# Antibody Fv swaps against a Planctomycetaceae WYL domain-containing protein

The target, a WYL domain-containing protein (residues written without a prefix): MRQSSRTVSVKIRFESQAAQTVSQIIWDKSQEIRKLKGGAIEFRARVGDLEQMTDWLLSFGNQAEVISPPSLRKLIKTRISEMSQIYSKKSSRN

The starting Fv (heavy chain H: and light chain L:, each numbered sequentially): VH: QVQLQESGPGLVKPSQTLSLTCTVSGGSIINYLVTVSWIRQPPGKGLEWIGVIFPFGSTVYSPSLKSRVSISWDTSKNQFSLKLSSVTPADTAVYYCARVLYTPIGFRSHYWGQGTMVTVSS VL: QSALTQPPSVSGTPGQSVTISCAGANNPVADDYFFSWYQQLPGTAPKLMIYKDSYRPSGIPDRFSGSKSGNTASLTISGLQAEDEADYYCASLMKNGQGVFGTGTKLTVL

Co-folded model of the target and the binder:
């Protein structure tokens, strides 16, 4: 992440197990965490690099969901689609 | 194993901008999800916390240096930079970068670079 | 700037215990904030010895222990050895998110 003064507001839902890990660390000074039912959390922050955020979110698998912005949801969706295409092919490595 | 290495000029003239880089290598598969702090130590004196940059780009600076300091990250080079403007001889110190773990109620600096000496002199 | 206050020096003989204090007087460090401790040998970078007030990283001898009471942290070194002669720094976080190091303590092993 380079000298960015532009930020994008993000809102992420983390399910309970990921929530415990996420809440223990400051990922950005702007972060705000709201507890949800069942141990889930809502994570909000203003971030300067959505590519780095995308990599981080994918590391949580299905325990993280982007609520907003639509541009970040789209980045996640694209990465998932590319991954799914790899596993949807018939095996050609016999 | 994580390694950090500071680099930059060892001599800087008064009123110029001190510019240092910290290269982070080794460790986990997501290297740019790290929090990096800069610390300095004038000769024969104690450690002085300068500032920190978080994984998603926000920074916190020491109030005494805030008007002159900038910490940034270049993802294309996996490098963190410190710039300190309008230097005087009082800025002469060994400068360290460190990988830190920041929590809401504390921090620990568990990997340090070797440090680089910067002398500010005419 | 606010600093965490440490005694300038402490000394002990091999086998004794010494304690280094770290106090946040006039410091907005909250009572529940964690402290960390660093050892610095001459000419080297600091090394993390204690974090979260009392936890040791892997590889740190158990003769190094940390504790906290109120806004004062303590590092205790039992079974003092010559190799323990170094400078020691505490560190913590201020309420505004600023990191802060203590003033430093020189430990001399007599």
């Amino acid at each position: 992440m380079r000298q960015s003064s532009r930020t994008v507001s993000v809102k992420i839902r983390f399910e309970s197990q990921a929530a415990q890990t996420v809440s223990q660390i400051i990922w950005d000074k702007s972060q705000e965490i709201r507890k949800l039912k069942g141990g889930a959390i809502e994570f909000r922050a203003r971030v300067g690099d959505l590519e780095q955020m995308t990599d981080w979110l994918l590391s949580f698998g299905n325990q993280a969901e982007v609520i907003s912005p639509p541009s970040l949801r789209k980045l996640i969706k694209t990465r998932i689609s590319e991954m799914s295409q790899i596993y949807s092919k018939k095996s050609s490595r016999n | 194993q994580v390694q950090l290495q500071e680099s930059g000029p060892g001599l800087v003239k008064p009123s110029q901008t001190l510019s240092l880089t910290c290269t982070v290598s080794g460790g986990s598969i997501i290297n740019y999800l790290v929090t990096v702090s800069w610390i300095r130590q004038p000769p024969g004196k104690g450690l002085e916390w300068i500032g920190v940059i978080f994984p998603f780009g926000s920074t916190v600076y020491s109030p005494s240096l805030k008007s002159r300091v900038s910490i940034s990250w270049d993802t294309s080079k996996n490098q963190f930079s410190l710039k300190l403007s309008s230097v005087t001889p009082a800025d002469t110190a060994v400068y360290y970068c460190a990988r830190v773990l920041y929590t809401p109620i504390g921090f620990r600096s568990h990997y340090w670079g070797q440090g680089t000496m910067v002398t500010v002199s005419s | 700037q606010s600093a965490l206050t440490q005694p300038p020096s402490v000394s002990g003989t091999p086998g004794q215990s010494v304690t280094i204090s770290c106090a946040g007087a006039n410091n907005p460090v909250a009572d529940d904030y964690f402290f960390s401790w660093y050892q610095q040998l001459p000419g080297t970078a600091p090394k993390l010895m204690i974090y979260k007030d009392s936890y040791r990283p892997s590889g740190i001898p158990d003769r190094f222990s940390g504790s906290k009471s109120g806004n004062t942290a303590s590092l205790t070194i039992s079974g003092l050895q010559a190799e323990d002669e170094a400078d020691y720094y505490c560190a913590s976080l201020m309420k505004n998110g600023q990191g802060v190091f203590g003033t430093g303590t020189k430990l001399t092993v007599l």

Every structure and outcome here is a computed prediction, not a lab measurement.

## The heavy-chain loops around I25 to K29 and Q52

Once H:S58T is made, the predicted interaction with the target is undermined. In CDR-H2, H:S58 hydrogen-bonds to D28 and the backbone of K29, and rests against K29. Threonine still bonds to D28 but loses K29, perhaps because its extra methyl fits poorly here. The starting design remains the template.

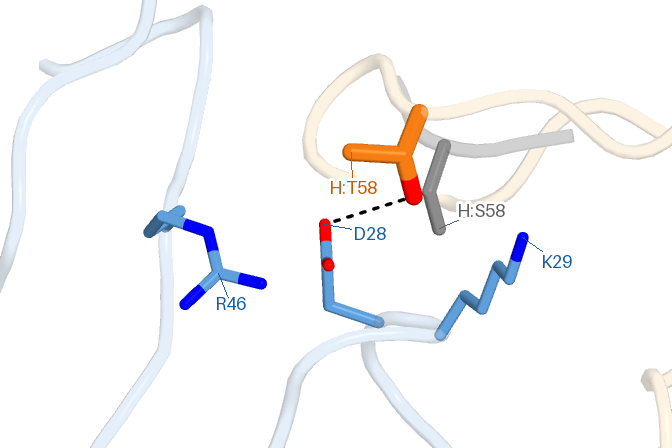
H:S58T beside D28, K29 and R46, with the old side chain gray, the new one orange and target residues blue. These views use one predicted model apiece and draw its polar contacts as dashes; the text counts only contacts that most of the models share.

Relative to the template, H:Y32R+H:G57Y+H:L101E is predicted to bind better. H:G57 only grazes D28, whereas tyrosine lies against D49 and Q52 and hydrogen-bonds to Q52. In CDR-H1, H:R32 gives up the old tyrosine's bond to D55 and only brushes Q52. In CDR-H3, H:E101 touches I25 as leucine did. The new tyrosine surface may help, but no swap is isolated. All three enter the template.

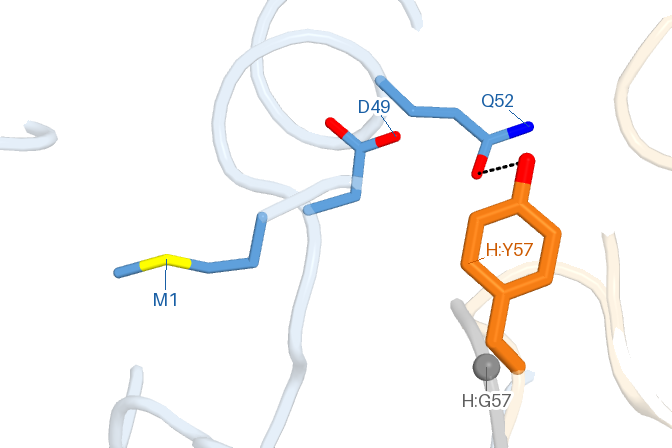
H:G57Y with M1, D49 and Q52.

The H:F54W+H:F56H+H:Y102L form is predicted to grip the target far less tightly. It yields no reliable pose. In the template, H:F54 covers I26 through K29, H:F56 nestles among W27, D28, V47, Q52, M53 and W56, and H:Y102 pairs its backbone with I26. Enlarging one ring while making another smaller and more polar could spoil this packing, though the blame cannot be divided.

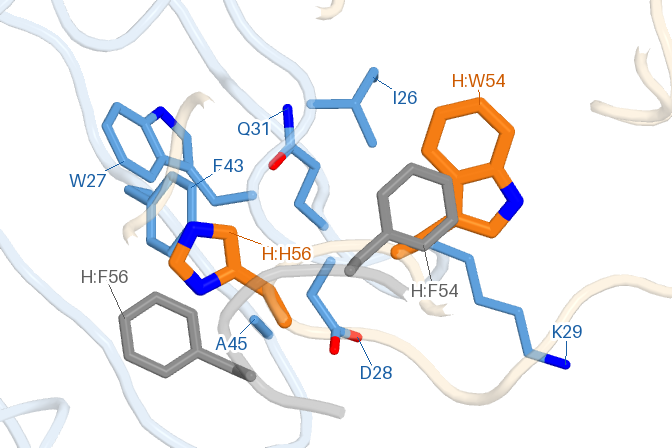
H:F56H and H:F54W laid onto the template's pose, with I26, W27, D28 and K29.

Carrying H:V60Y, the binder has improved predicted binding over the template. Both side chains lean on K29, and a ring plausibly covers the lysine's long aliphatic stem better than valine can. The gain comes despite framework residue H:W73 losing a backbone hydrogen bond to Q3. This becomes the template, and in its model H:R32 forms a salt bridge with D55 while H:Y57 lies against Q3 and D49.

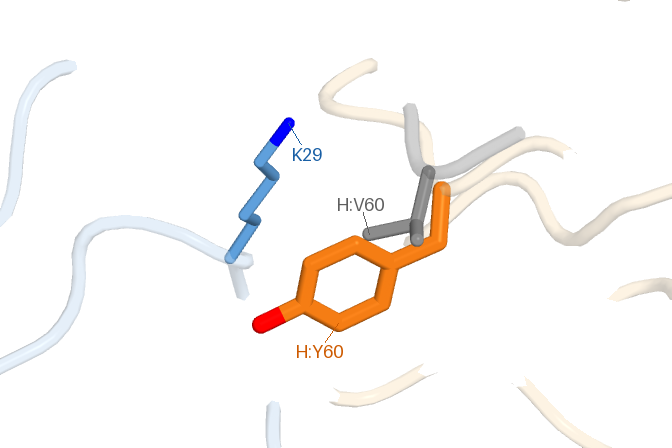
H:V60Y next to K29.

The H:T103L mutant's predicted binding is judged worse than the template's. Threonine and leucine alike only skim Q24, I25 and I26 from CDR-H3, so the contacts do not explain the drop.

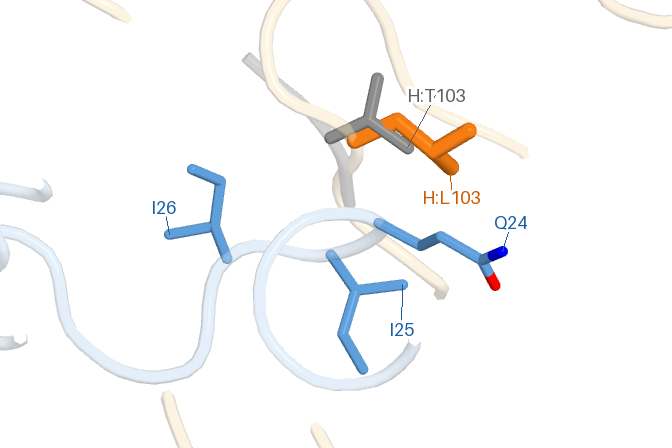
H:T103L with Q24, I25 and I26.

## CDR-H2 and its CDR-H3 neighbors

It would seem that H:Y57L leaves predicted affinity lower. Leucine keeps D49 but no longer reaches Q3, and the binder shifts. H:S58 and H:T59 lose their hydrogen bonds to K29, while H:F56 gains backbone bonds with G48 and D49, and H:Y60 bonds to D28. The new bonds apparently do not repay the losses.

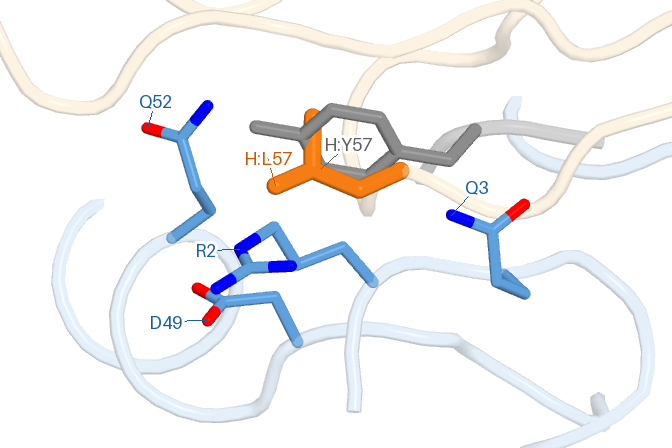
H:Y57L with R2, Q3, D49 and Q52.

Once H:Y57F is made, the predicted interaction is severely undermined, and no dependable pose emerges. Only the hydroxyl is gone, which suggests it matters beside the polar Q3 and D49. Yet it makes no steady hydrogen bond in this template, and leucine lacks it too but fares less badly, so the contacts leave the size of the loss unexplained.

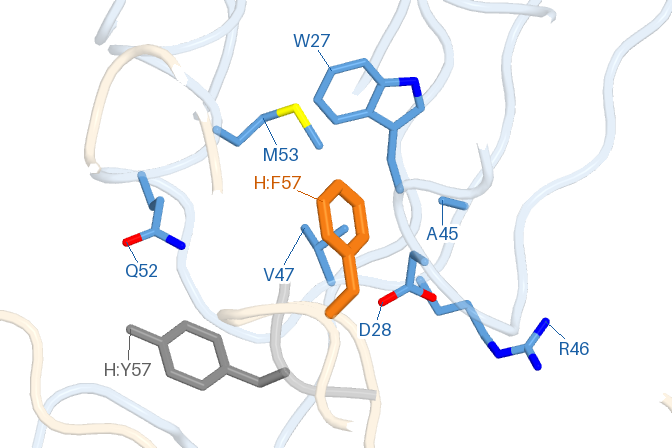
H:Y57F laid onto the template's pose, with W27, D28, V47, Q52 and M53.

Relative to the template, H:S58T+H:Y102L+L:D53V is expected to bind worse. H:T58 again keeps D28 and drops K29. H:L102 retains the backbone bond with I26, which needs no particular side chain, and CDR-L2 position L:53 has no lasting target contact either way. The pose moves, separating H:F54 from I26, H:T59 from K29 and H:E101 from I25. The earlier single swap makes H:S58T a suspect, without clearing the others.

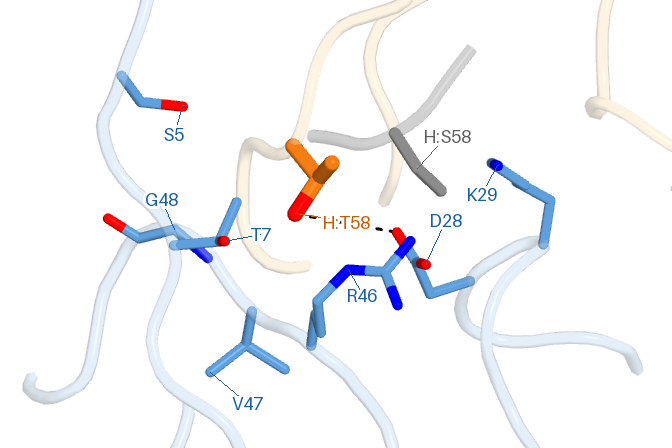
H:S58T with D28, K29, R46, V47 and G48.

The H:F54E form is expected to grip far less tightly. No trustworthy pose is found. Glutamate removes the ring spanning I26, W27, D28 and K29 and would put a negative charge near D28, so lost packing and repulsion are both plausible causes.

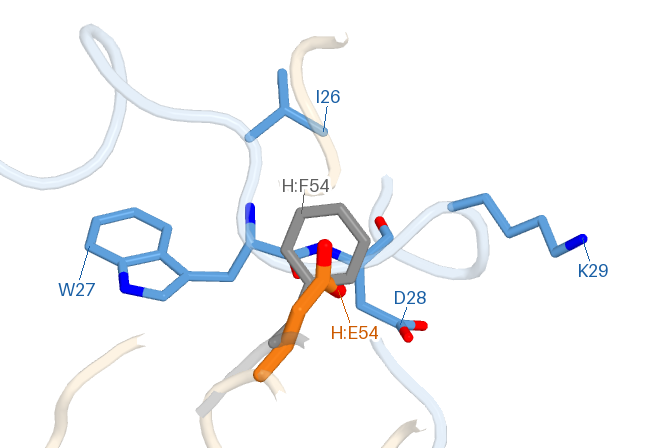
H:F54E with I26, W27, D28 and K29.

Carrying H:T103L+H:P104I+L:G99E, the binder is greatly impaired in predicted binding. H:P104 sits against I26, but isoleucine merely grazes I26 and S23. H:L103 remains peripheral, and CDR-L3 position L:99 makes no steady contact before or after. The binder shifts, H:F54 leaves I26, and H:S58 and H:T59 lose their bonds to K29. Proline may hold CDR-H3 in shape, but it is not tested alone, and H:T103L is already unfavorable.

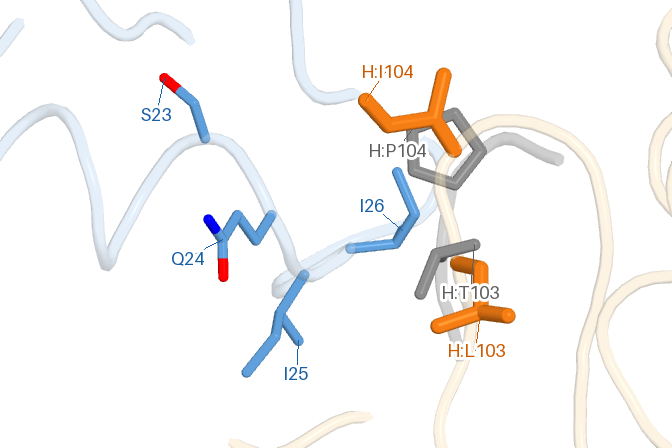
H:P104I and H:T103L with S23, Q24, I25 and I26.

The H:Y60P mutant's predicted binding is judged far worse, with no credible pose. Proline removes the ring lying on K29. It also restricts the backbone right beside H:T59, which bonds to K29, so it may disturb that whole stretch.

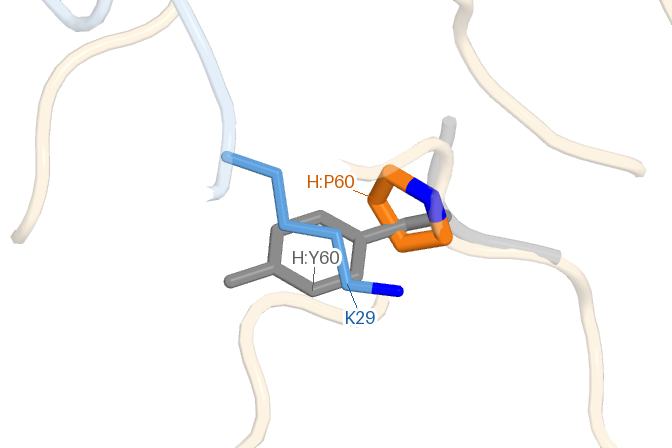
H:Y60P laid onto the template's pose, next to K29.

It would seem that H:F54M leaves predicted affinity lower. Methionine still touches I26, D28 and K29 but misses W27, and in the shifted pose H:S58 and H:T59 lose their bonds to K29. It does less harm than glutamate, suggesting that hydrophobicity does part of the job and phenylalanine's flat ring does the rest.

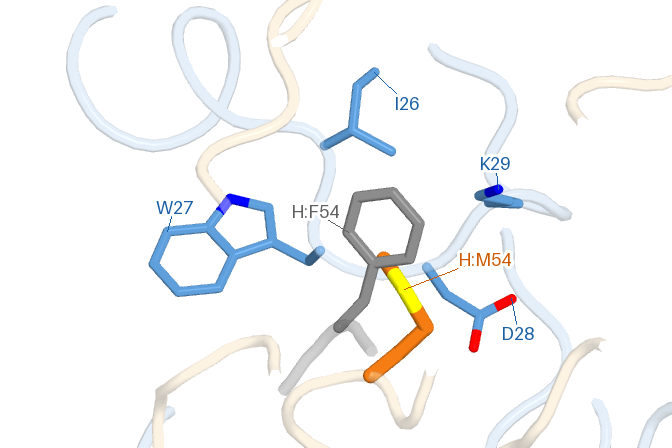
H:F54M with I26, W27, D28 and K29.

Once H:S58R is made, the modelled interaction is weakened. Arginine reaches T7, D28, R46 and V47 and bonds to the R46 backbone, but brings its positive charge close to that of R46. It also abandons K29, while H:T59 loses its K29 bond and H:F56 comes off W27. Taken with threonine, this suggests the site suits a very small hydrogen-bonding residue.

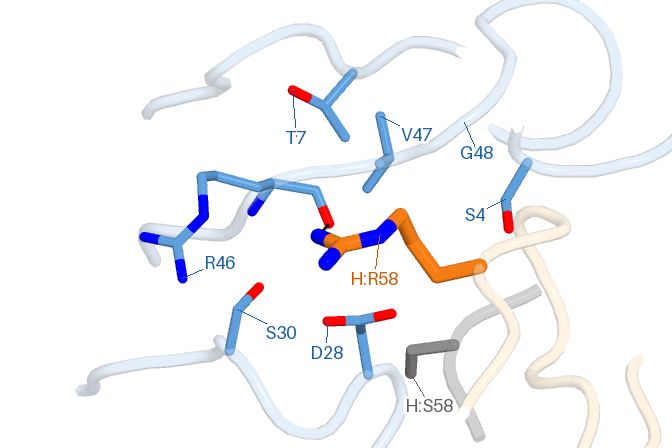
H:S58R with T7, D28, R46 and V47.

## CDR-H1 and CDR-H2 along the Q52 to W56 helix

Relative to the template, H:I29S+H:R32W+H:Y57G is predicted to bind worse. Tryptophan trades the D55 salt bridge for packing on Q52, and glycine gives up the tyrosine's hold on Q3 and D49. Position H:29 has no steady contact in either form. Either loss could account for the result, despite a new backbone bond from H:S58 to D28.

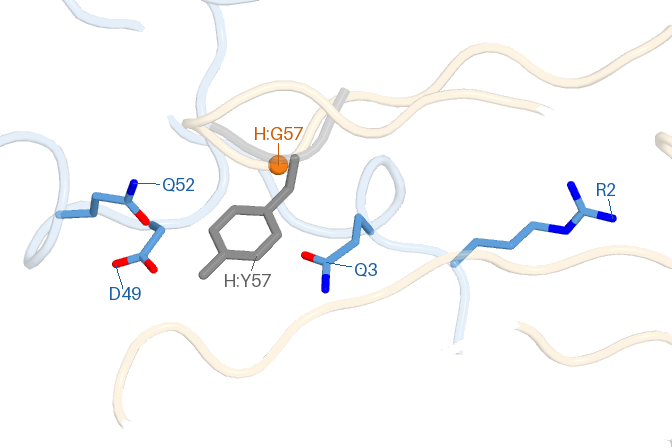
H:Y57G with R2, Q3, D49 and Q52.

The H:L33E+H:T35S+H:F56Y form is predicted to grip far less tightly, and gives no convincing pose. H:L33 normally rests on Q52 and W56, while H:T35 only brushes I26. A charge against W56, or a hydroxyl in the largely nonpolar site around H:F56, could be costly, but neither is tested separately.

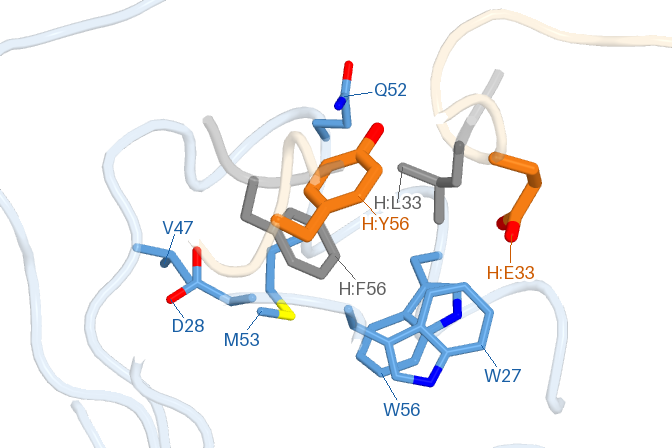
H:F56Y and H:L33E laid onto the template's pose, with W27, V47, Q52, M53 and W56.

## The whole interface

The best design is H:Y32R+H:G57Y+H:V60Y+H:L101E. It is predicted to bind far better than the start, with moderate confidence in the modelled interface.

Its sequence: VH: QVQLQESGPGLVKPSQTLSLTCTVSGGSIINRLVTVSWIRQPPGKGLEWIGVIFPFYSTYYSPSLKSRVSISWDTSKNQFSLKLSSVTPADTAVYYCARVEYTPIGFRSHYWGQGTMVTVSS VL: QSALTQPPSVSGTPGQSVTISCAGANNPVADDYFFSWYQQLPGTAPKLMIYKDSYRPSGIPDRFSGSKSGNTASLTISGLQAEDEADYYCASLMKNGQGVFGTGTKLTVL

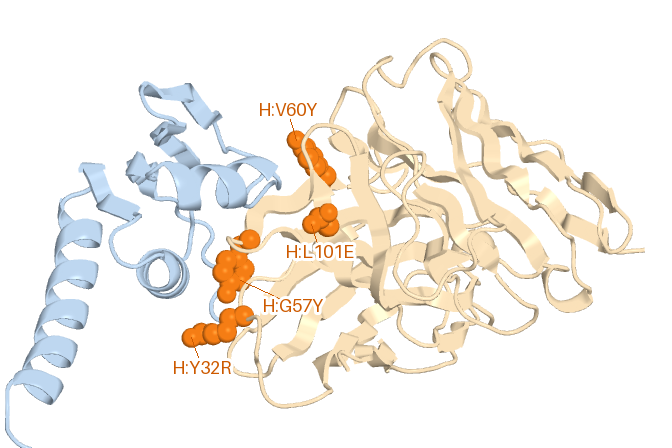
The final complex, with the target pale blue, the binder pale orange and side chains that differ from the start as orange spheres.

The predictions favor an interface carried by the heavy chain, chiefly CDR-H2. They prefer phenylalanine at H:54 across I26 to K29, tyrosine at H:57 beside Q3 and D49, small serine at H:58 bonding to D28 and K29, and tyrosine at H:60 along K29.

Other positions rest on contacts and combined swaps, so they are less certain. The models support nonpolar H:L33, H:P55 and H:F56 around W27 and the Q52 to W56 helix, H:R32 opposite D55, and H:P104 and the H:102 backbone against I26. H:E101 touches I25 but has no demonstrated benefit of its own.

The predictions disfavor charge or a flexible chain at H:54, leucine or phenylalanine at H:57, added bulk at H:58, proline at H:60 and leucine at H:103. Several weaker mutants gain H:F56 backbone bonds with G48 and D49 while losing the H:T59 bond to K29, so new hydrogen bonds look like a poor trade if they cost the hold on K29.